Designing a small helical binder for a Thermoprotei nucleotidyltransferase domain

A surface with acidic side chains beside hydrophobic ones poses a chemical problem: a binder must cover the nonpolar parts without stripping water from charges it cannot pair. Such a site, on a nucleotidyltransferase domain-containing protein from Thermoprotei, was the target here. All structures and binding effects described were computed, not measured.

Target sequence: MQRRSLNTLKNFLRSRANSLRKRPYLIRKFLNELVCLLGHEATVIVFGGRGSLDTIYSSEPRDLDLMVIVKDNVSKAEELIYNVKPRTLPADIIVLKLDTFNPCKGVLRNMLKKHIIIHDGLGIKSLIDKCVHVI

Starting binder sequence: MSEEMKRFIEQLKREFREFARSFGVDAELEDDEELARIVEKRARRNGLTLEELAEPYAMFKILRTLLVEYMMSQ

The predicted pose of the binder on its target:
Amino acid sequence: MQRRSLNTLKNFLRSRANSLRKRPYLIRKFLNELVCLLGHEATVIVFGGRGSLDTIYSSEPRDLDLMVIVKDNVSKAEELIYNVKPRTLPADIIVLKLDTFNPCKGVLRNMLKKHIIIHDGLGIKSLIDKCVHVI
Amino acid sequence: MSEEMKRFIEQLKREFREFARSFGVDAELEDDEELARIVEKRARRNGLTLEELAEPYAMFKILRTLLVEYMMSQ
């Protein structure tokens, strides 16, 4: 193994370890800022591996899986969201428009089988609950 | 687009077809330049290289997002 390649790997692993140590704090900070920013314009859902009360703020090496439902202007919402997202926080953020959002469709139902609605600015919790039964 | 990106897009299209089929959806991704823009944006936003995005875990998340967007646009 080339010395340059080994040093690059060492730096990468160190950076990843630092990111994991800060992850619970970064997630809390990001979600709080996001809720304040979006207010009544969005519903914010954590899903997937962090989609339960005991995993949402864990230090485990799981990305933050986030679904944000907005009334309109998905591109603007994405811009706002990524302006406040810490660059060192790995996240999978899906922004969907309310008028085409159908949580009863199989792919969404499957994705949302583990989820927490952390903020329901659009008032759609009951719409989601009708289609999705948390496992 | 770079040769690395071309190879990534080819892999992405192949895996998307299989991923969609697992949900009973017969779908294809066809716009390589749009896909390249999406991939570049995702890499930038998450601080990841294409090599890191090609790992199964990261690829699954890209496929998931693309399938949701495809289904919601129908």

The 74-residue binder met the target mainly through its second and fourth helices. Each variant carried replacements in the binder and was compared with the reference, the best design up to that point.

R42L replaced a helix 2 arginine that formed a salt bridge with target D92. The variant ranked far lower, and the model could not place it reliably on the target. Leucine cannot pair with a carboxylate, so the lost bridge was the likely cause.

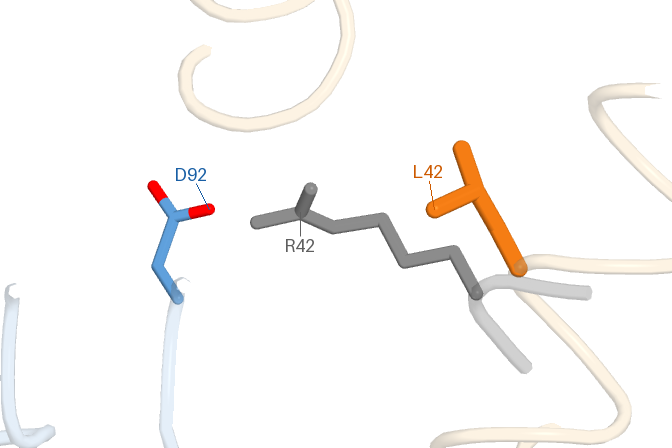
R42L beside target D92, with the old side chain gray, the new one orange and target residues blue. These views use one predicted model apiece and draw its polar contacts as dashes; only those that persist from model to model count as bonds in the text.

F23K and K61N came together. F23, in helix 1, rested against target V107, while K61, in helix 4, bridged target D63 and D65 and lay against D92. Predicted binding was far weaker, with no trustworthy arrangement of the complex. Either a charge beside valine or a lost charge among aspartates could have been responsible.

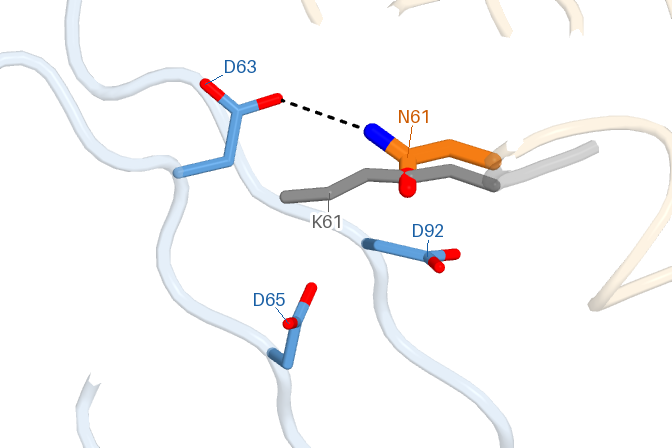
K61N with target D63, D65 and D92.

E52I changed a helix 3 glutamate that had no lasting contact with the target. The ranking stayed about level, and the reference was kept. Isoleucine made no lasting contact either, suggesting that this position lay outside the working interface.

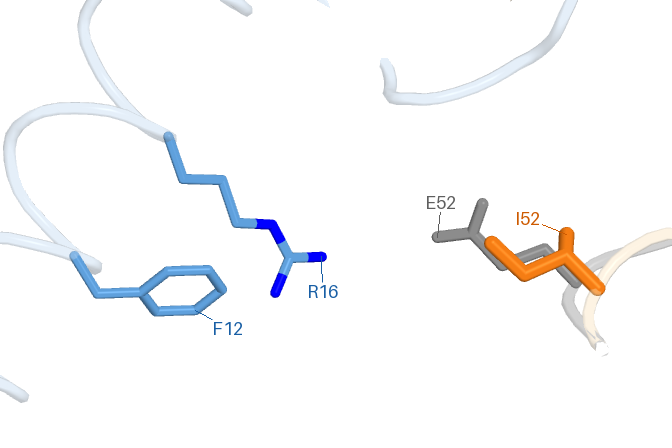
E52I with target F12 and R16.

N46Y, at a helix 2 residue that grazed target A91, was paired with K61R, at the lysine among the target's aspartates. The variant ranked far lower and could not be positioned with confidence. Arginine preserved the charge, but its broader tip or the bulky tyrosine may have fitted poorly.

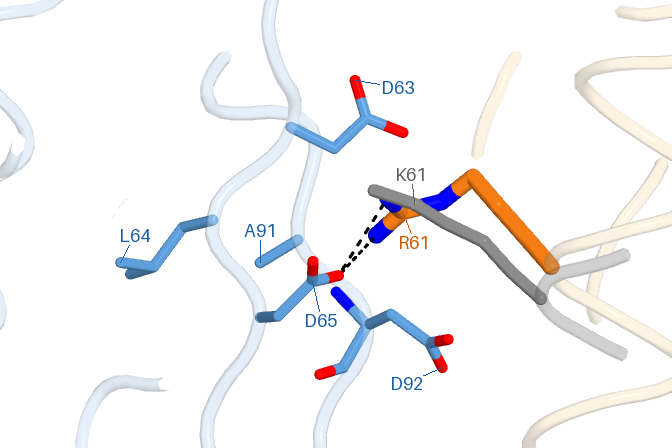
K61R with target D63, D65, A91 and D92.

R64I replaced a helix 4 arginine that bridged target D65 and D92 while lying against F47 and M111. Predicted affinity fell sharply, and no dependable complex emerged. Arginine probably suited this boundary because it offers both a nonpolar stem and a charged tip, whereas isoleucine is shorter and uncharged.

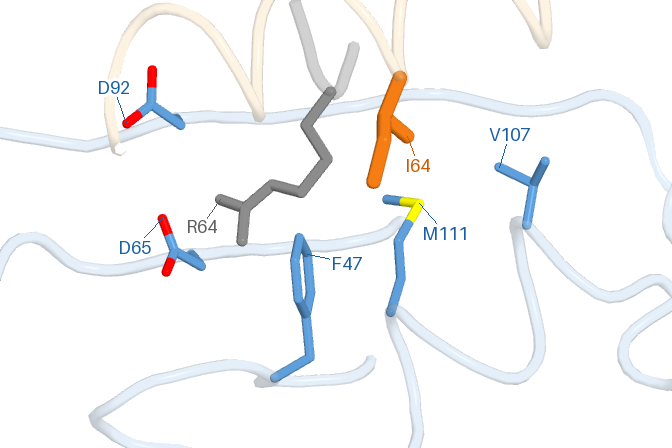
R64I with target F47, D65, D92 and M111.

Y57K changed a helix 4 tyrosine that leaned on target D63. The modelled interaction got stronger, and this variant became the reference. K57 made no persistent target contact, and binder K61 lost its bridge to target D65, so the contacts did not explain the gain. Longer-range attraction to the acidic patch was one possibility.

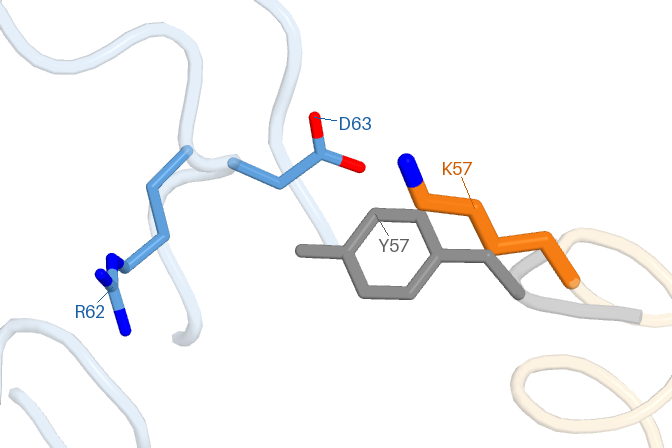
Y57K with target R62 and D63.

R42M returned to the arginine paired with target D92. It was predicted to destabilize the complex greatly, and the binder's placement became uncertain. Methionine is long and flexible but, like leucine, neutral, which pointed to charge as the missing property.

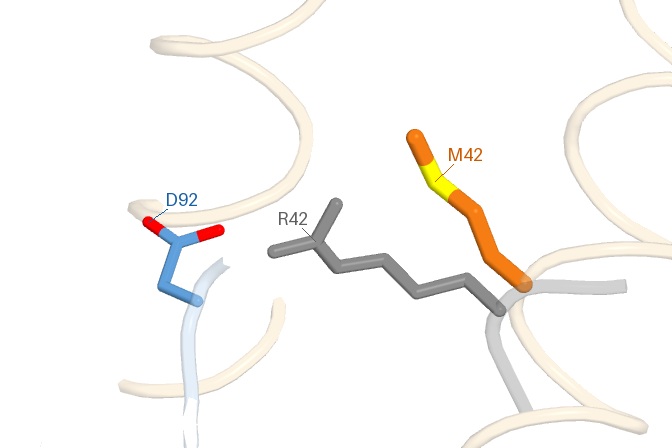
R42M with target D92.

K61E reversed the charge of the lysine that now bridged target D63 and touched D92. This variant ranked far below the reference, without a credible bound arrangement. A carboxylate among aspartates presumably exchanged attraction for repulsion.

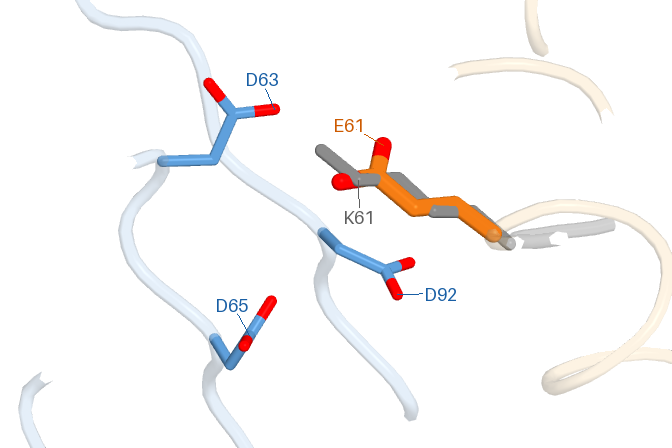
K61E with target D63, D65 and D92.

M71E and M72Q altered the end of helix 4. M71 touched target K105 and V107 and hydrogen-bonded through its backbone to K105; M72 lay against target T100, F101, K105 and L108. Predicted binding was far stronger, and both replacements were carried forward. E71 kept the old contacts and added hydrogen bonds to the backbone of target G106, V107 and L108. These residues begin a helix, where unpaired amide groups can welcome a carboxylate. Q72 hydrogen-bonded to the backbone of target N102 and touched L108, though binder V68 lost contact with L108. Backbone recognition probably drove the gain, but this variant could not apportion the credit.

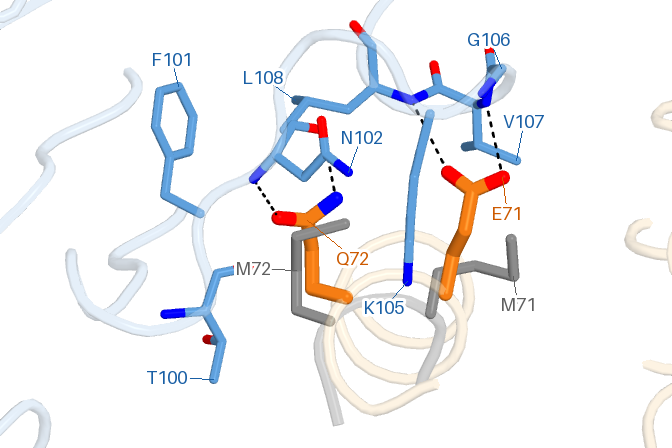
M71E and M72Q with target T100, F101, N102 and K105 through L108.

F23M and E71Y replaced the ring touching target V107 and N110 and the glutamate at the start of the target helix. The modelled interaction got much weaker. M23 had no stable target contact, Y71 retained only its contact with V107, and binder Q72 shifted from target N102 toward T100. Losing either the aromatic contact or the backbone bonds could have mattered.

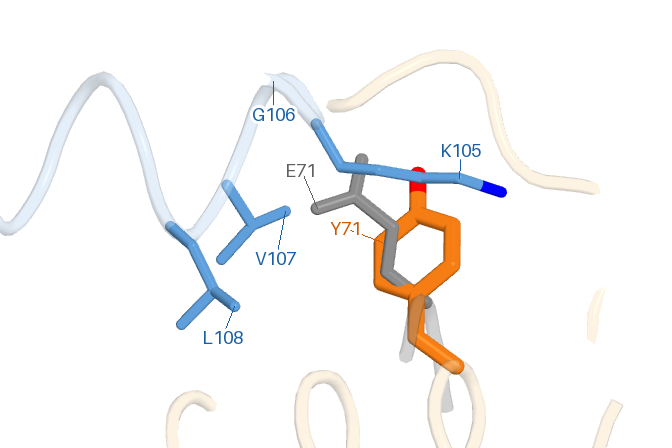
E71Y with target K105, G106, V107 and L108.

R64M accompanied E69M, both in helix 4. R64 spanned target D65, D92, F47 and M111, whereas E69 only brushed target L96. The pair ranked far lower. M64 held on to M111 alone, and M69 found no regular partner. Given the result with R64I, the lost salt bridges were the likelier explanation.

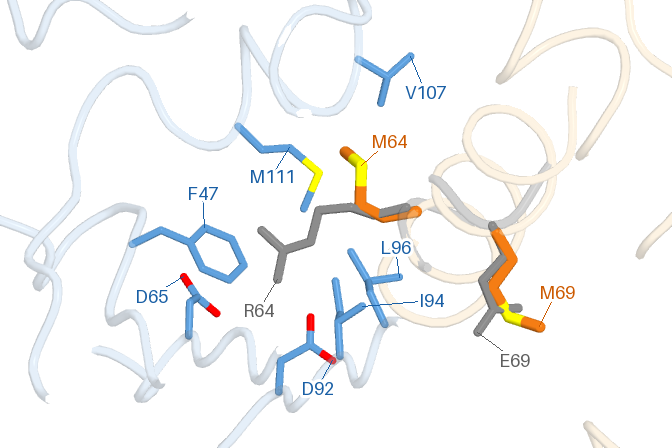
R64M and E69M with target F47, D65, D92, L96 and M111.

Q72E changed the glutamine that bonded to the backbone of target N102 and touched L108. Predicted affinity was lower. E72 only skimmed target L96, T100 and K105, and binder E71 lost its bonds to the target's G106 and V107 backbone. Glutamine can donate a hydrogen bond and ionized glutamate cannot; adjacent negative charges may also have disturbed E71.

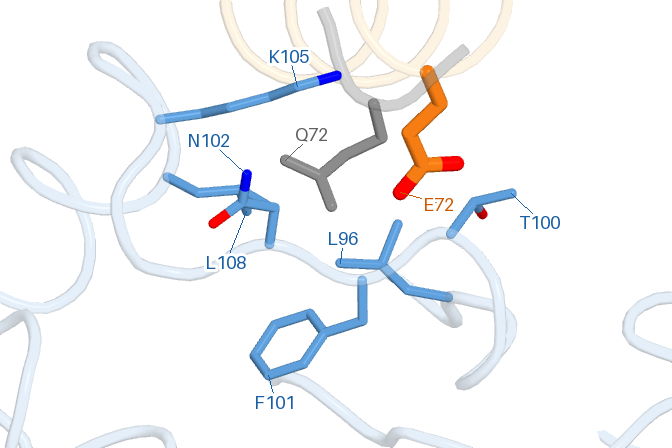
Q72E with target L96, T100, N102, K105 and L108.

R45H replaced a helix 2 arginine that bridged target E78 and rested on Y82. The variant ranked higher and became the reference. H45 stayed against Y82 and hydrogen-bonded to target E79, which also gained a salt bridge from binder R44. The compact ring may have let helix 2 settle more favorably, although binder E69 came near the like-charged target E78 and binder E71 lost its bond to target G106.

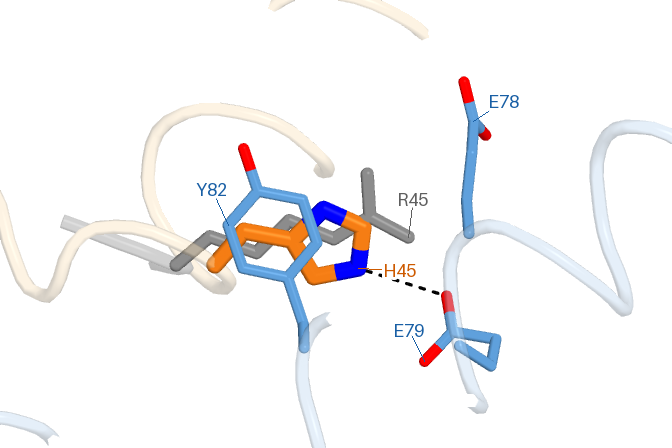
R45H with target E78, E79 and Y82.

T65G and E71V replaced the helix 4 threonine touching target I94 and the glutamate contacting target K105 and V107. Together they were predicted to destabilize the complex substantially. G65 lost I94, while V71 still touched V107 but no longer bonded to its backbone. Glycine and valine also favor helices poorly, so several causes were plausible.

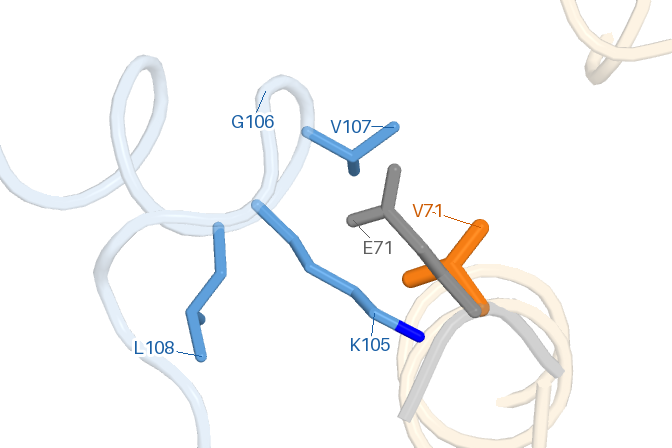
E71V with target K105, G106, V107 and L108.

R44N changed the helix 2 arginine paired with target E79. Predicted binding was much weaker. N44 did not hold any target contact, and binder H45 also lost its bond to E79. The short, neutral amide apparently could not sustain the network around that glutamate.

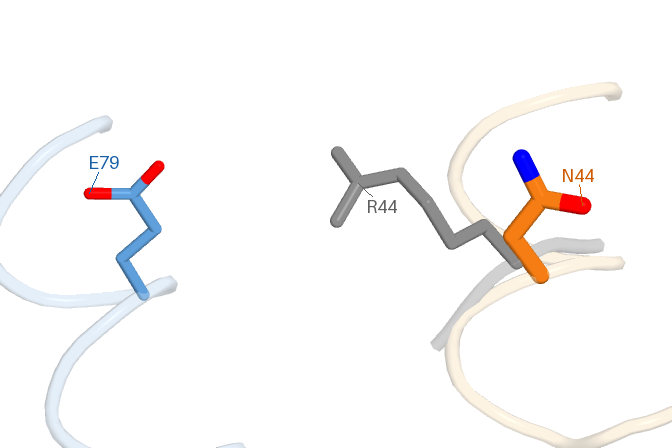
R44N with target E79.

E71A trimmed the glutamate that touched target K105 and V107 and bonded to the V107 backbone. The modelled interaction got weaker. A71 kept its main-chain bond to K105 and its contact with V107, but lost the bond to V107's backbone; binder T65 and Q72 also lost contacts. This single replacement suggested that the carboxylate itself helped seat the helix.

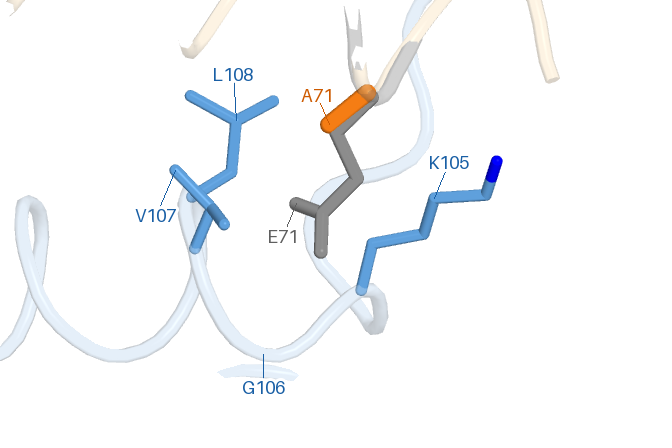
E71A with target K105, G106, V107 and L108.

The best design overall carried R45H, Y57K, M71E and M72Q. It ranked far higher than the start, and its interface was predicted with confidence.

Final binder sequence: MSEEMKRFIEQLKREFREFARSFGVDAELEDDEELARIVEKRARHNGLTLEELAEPKAMFKILRTLLVEYEQSQ

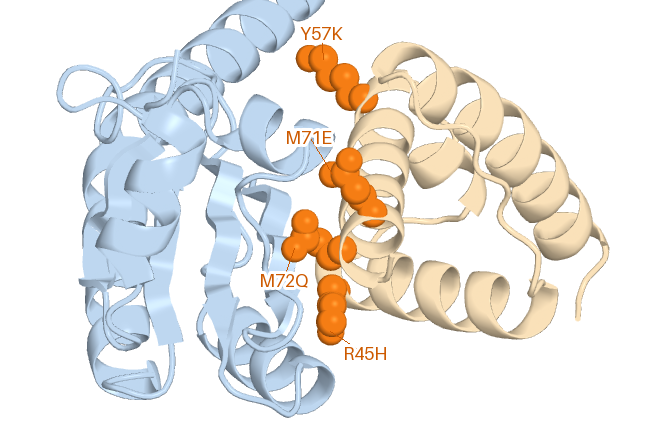
The final complex, with the target pale blue, the binder pale orange and the side chains that differ from the start as orange spheres.

The predictions favored positive side chains facing the target's acids: binder R42 at D92, K61 at D63, R64 at D65 and D92, and R44 at E79. They preferred histidine to arginine at binder position 45, beside target E79 and Y82, and lysine to tyrosine at 57. At the end of helix 4, they favored glutamate at 71 and glutamine at 72, both bonding to target backbone. Binder F23, T65, L67 and V68 covered the target's hydrophobic I94, L96, V107 and M111, though none was tested alone. The changes to avoid, by these predictions, were neutral replacements for the arginines at 42, 44 and 64, a negative charge at 61 or 72, and loss of the carboxylate at 71.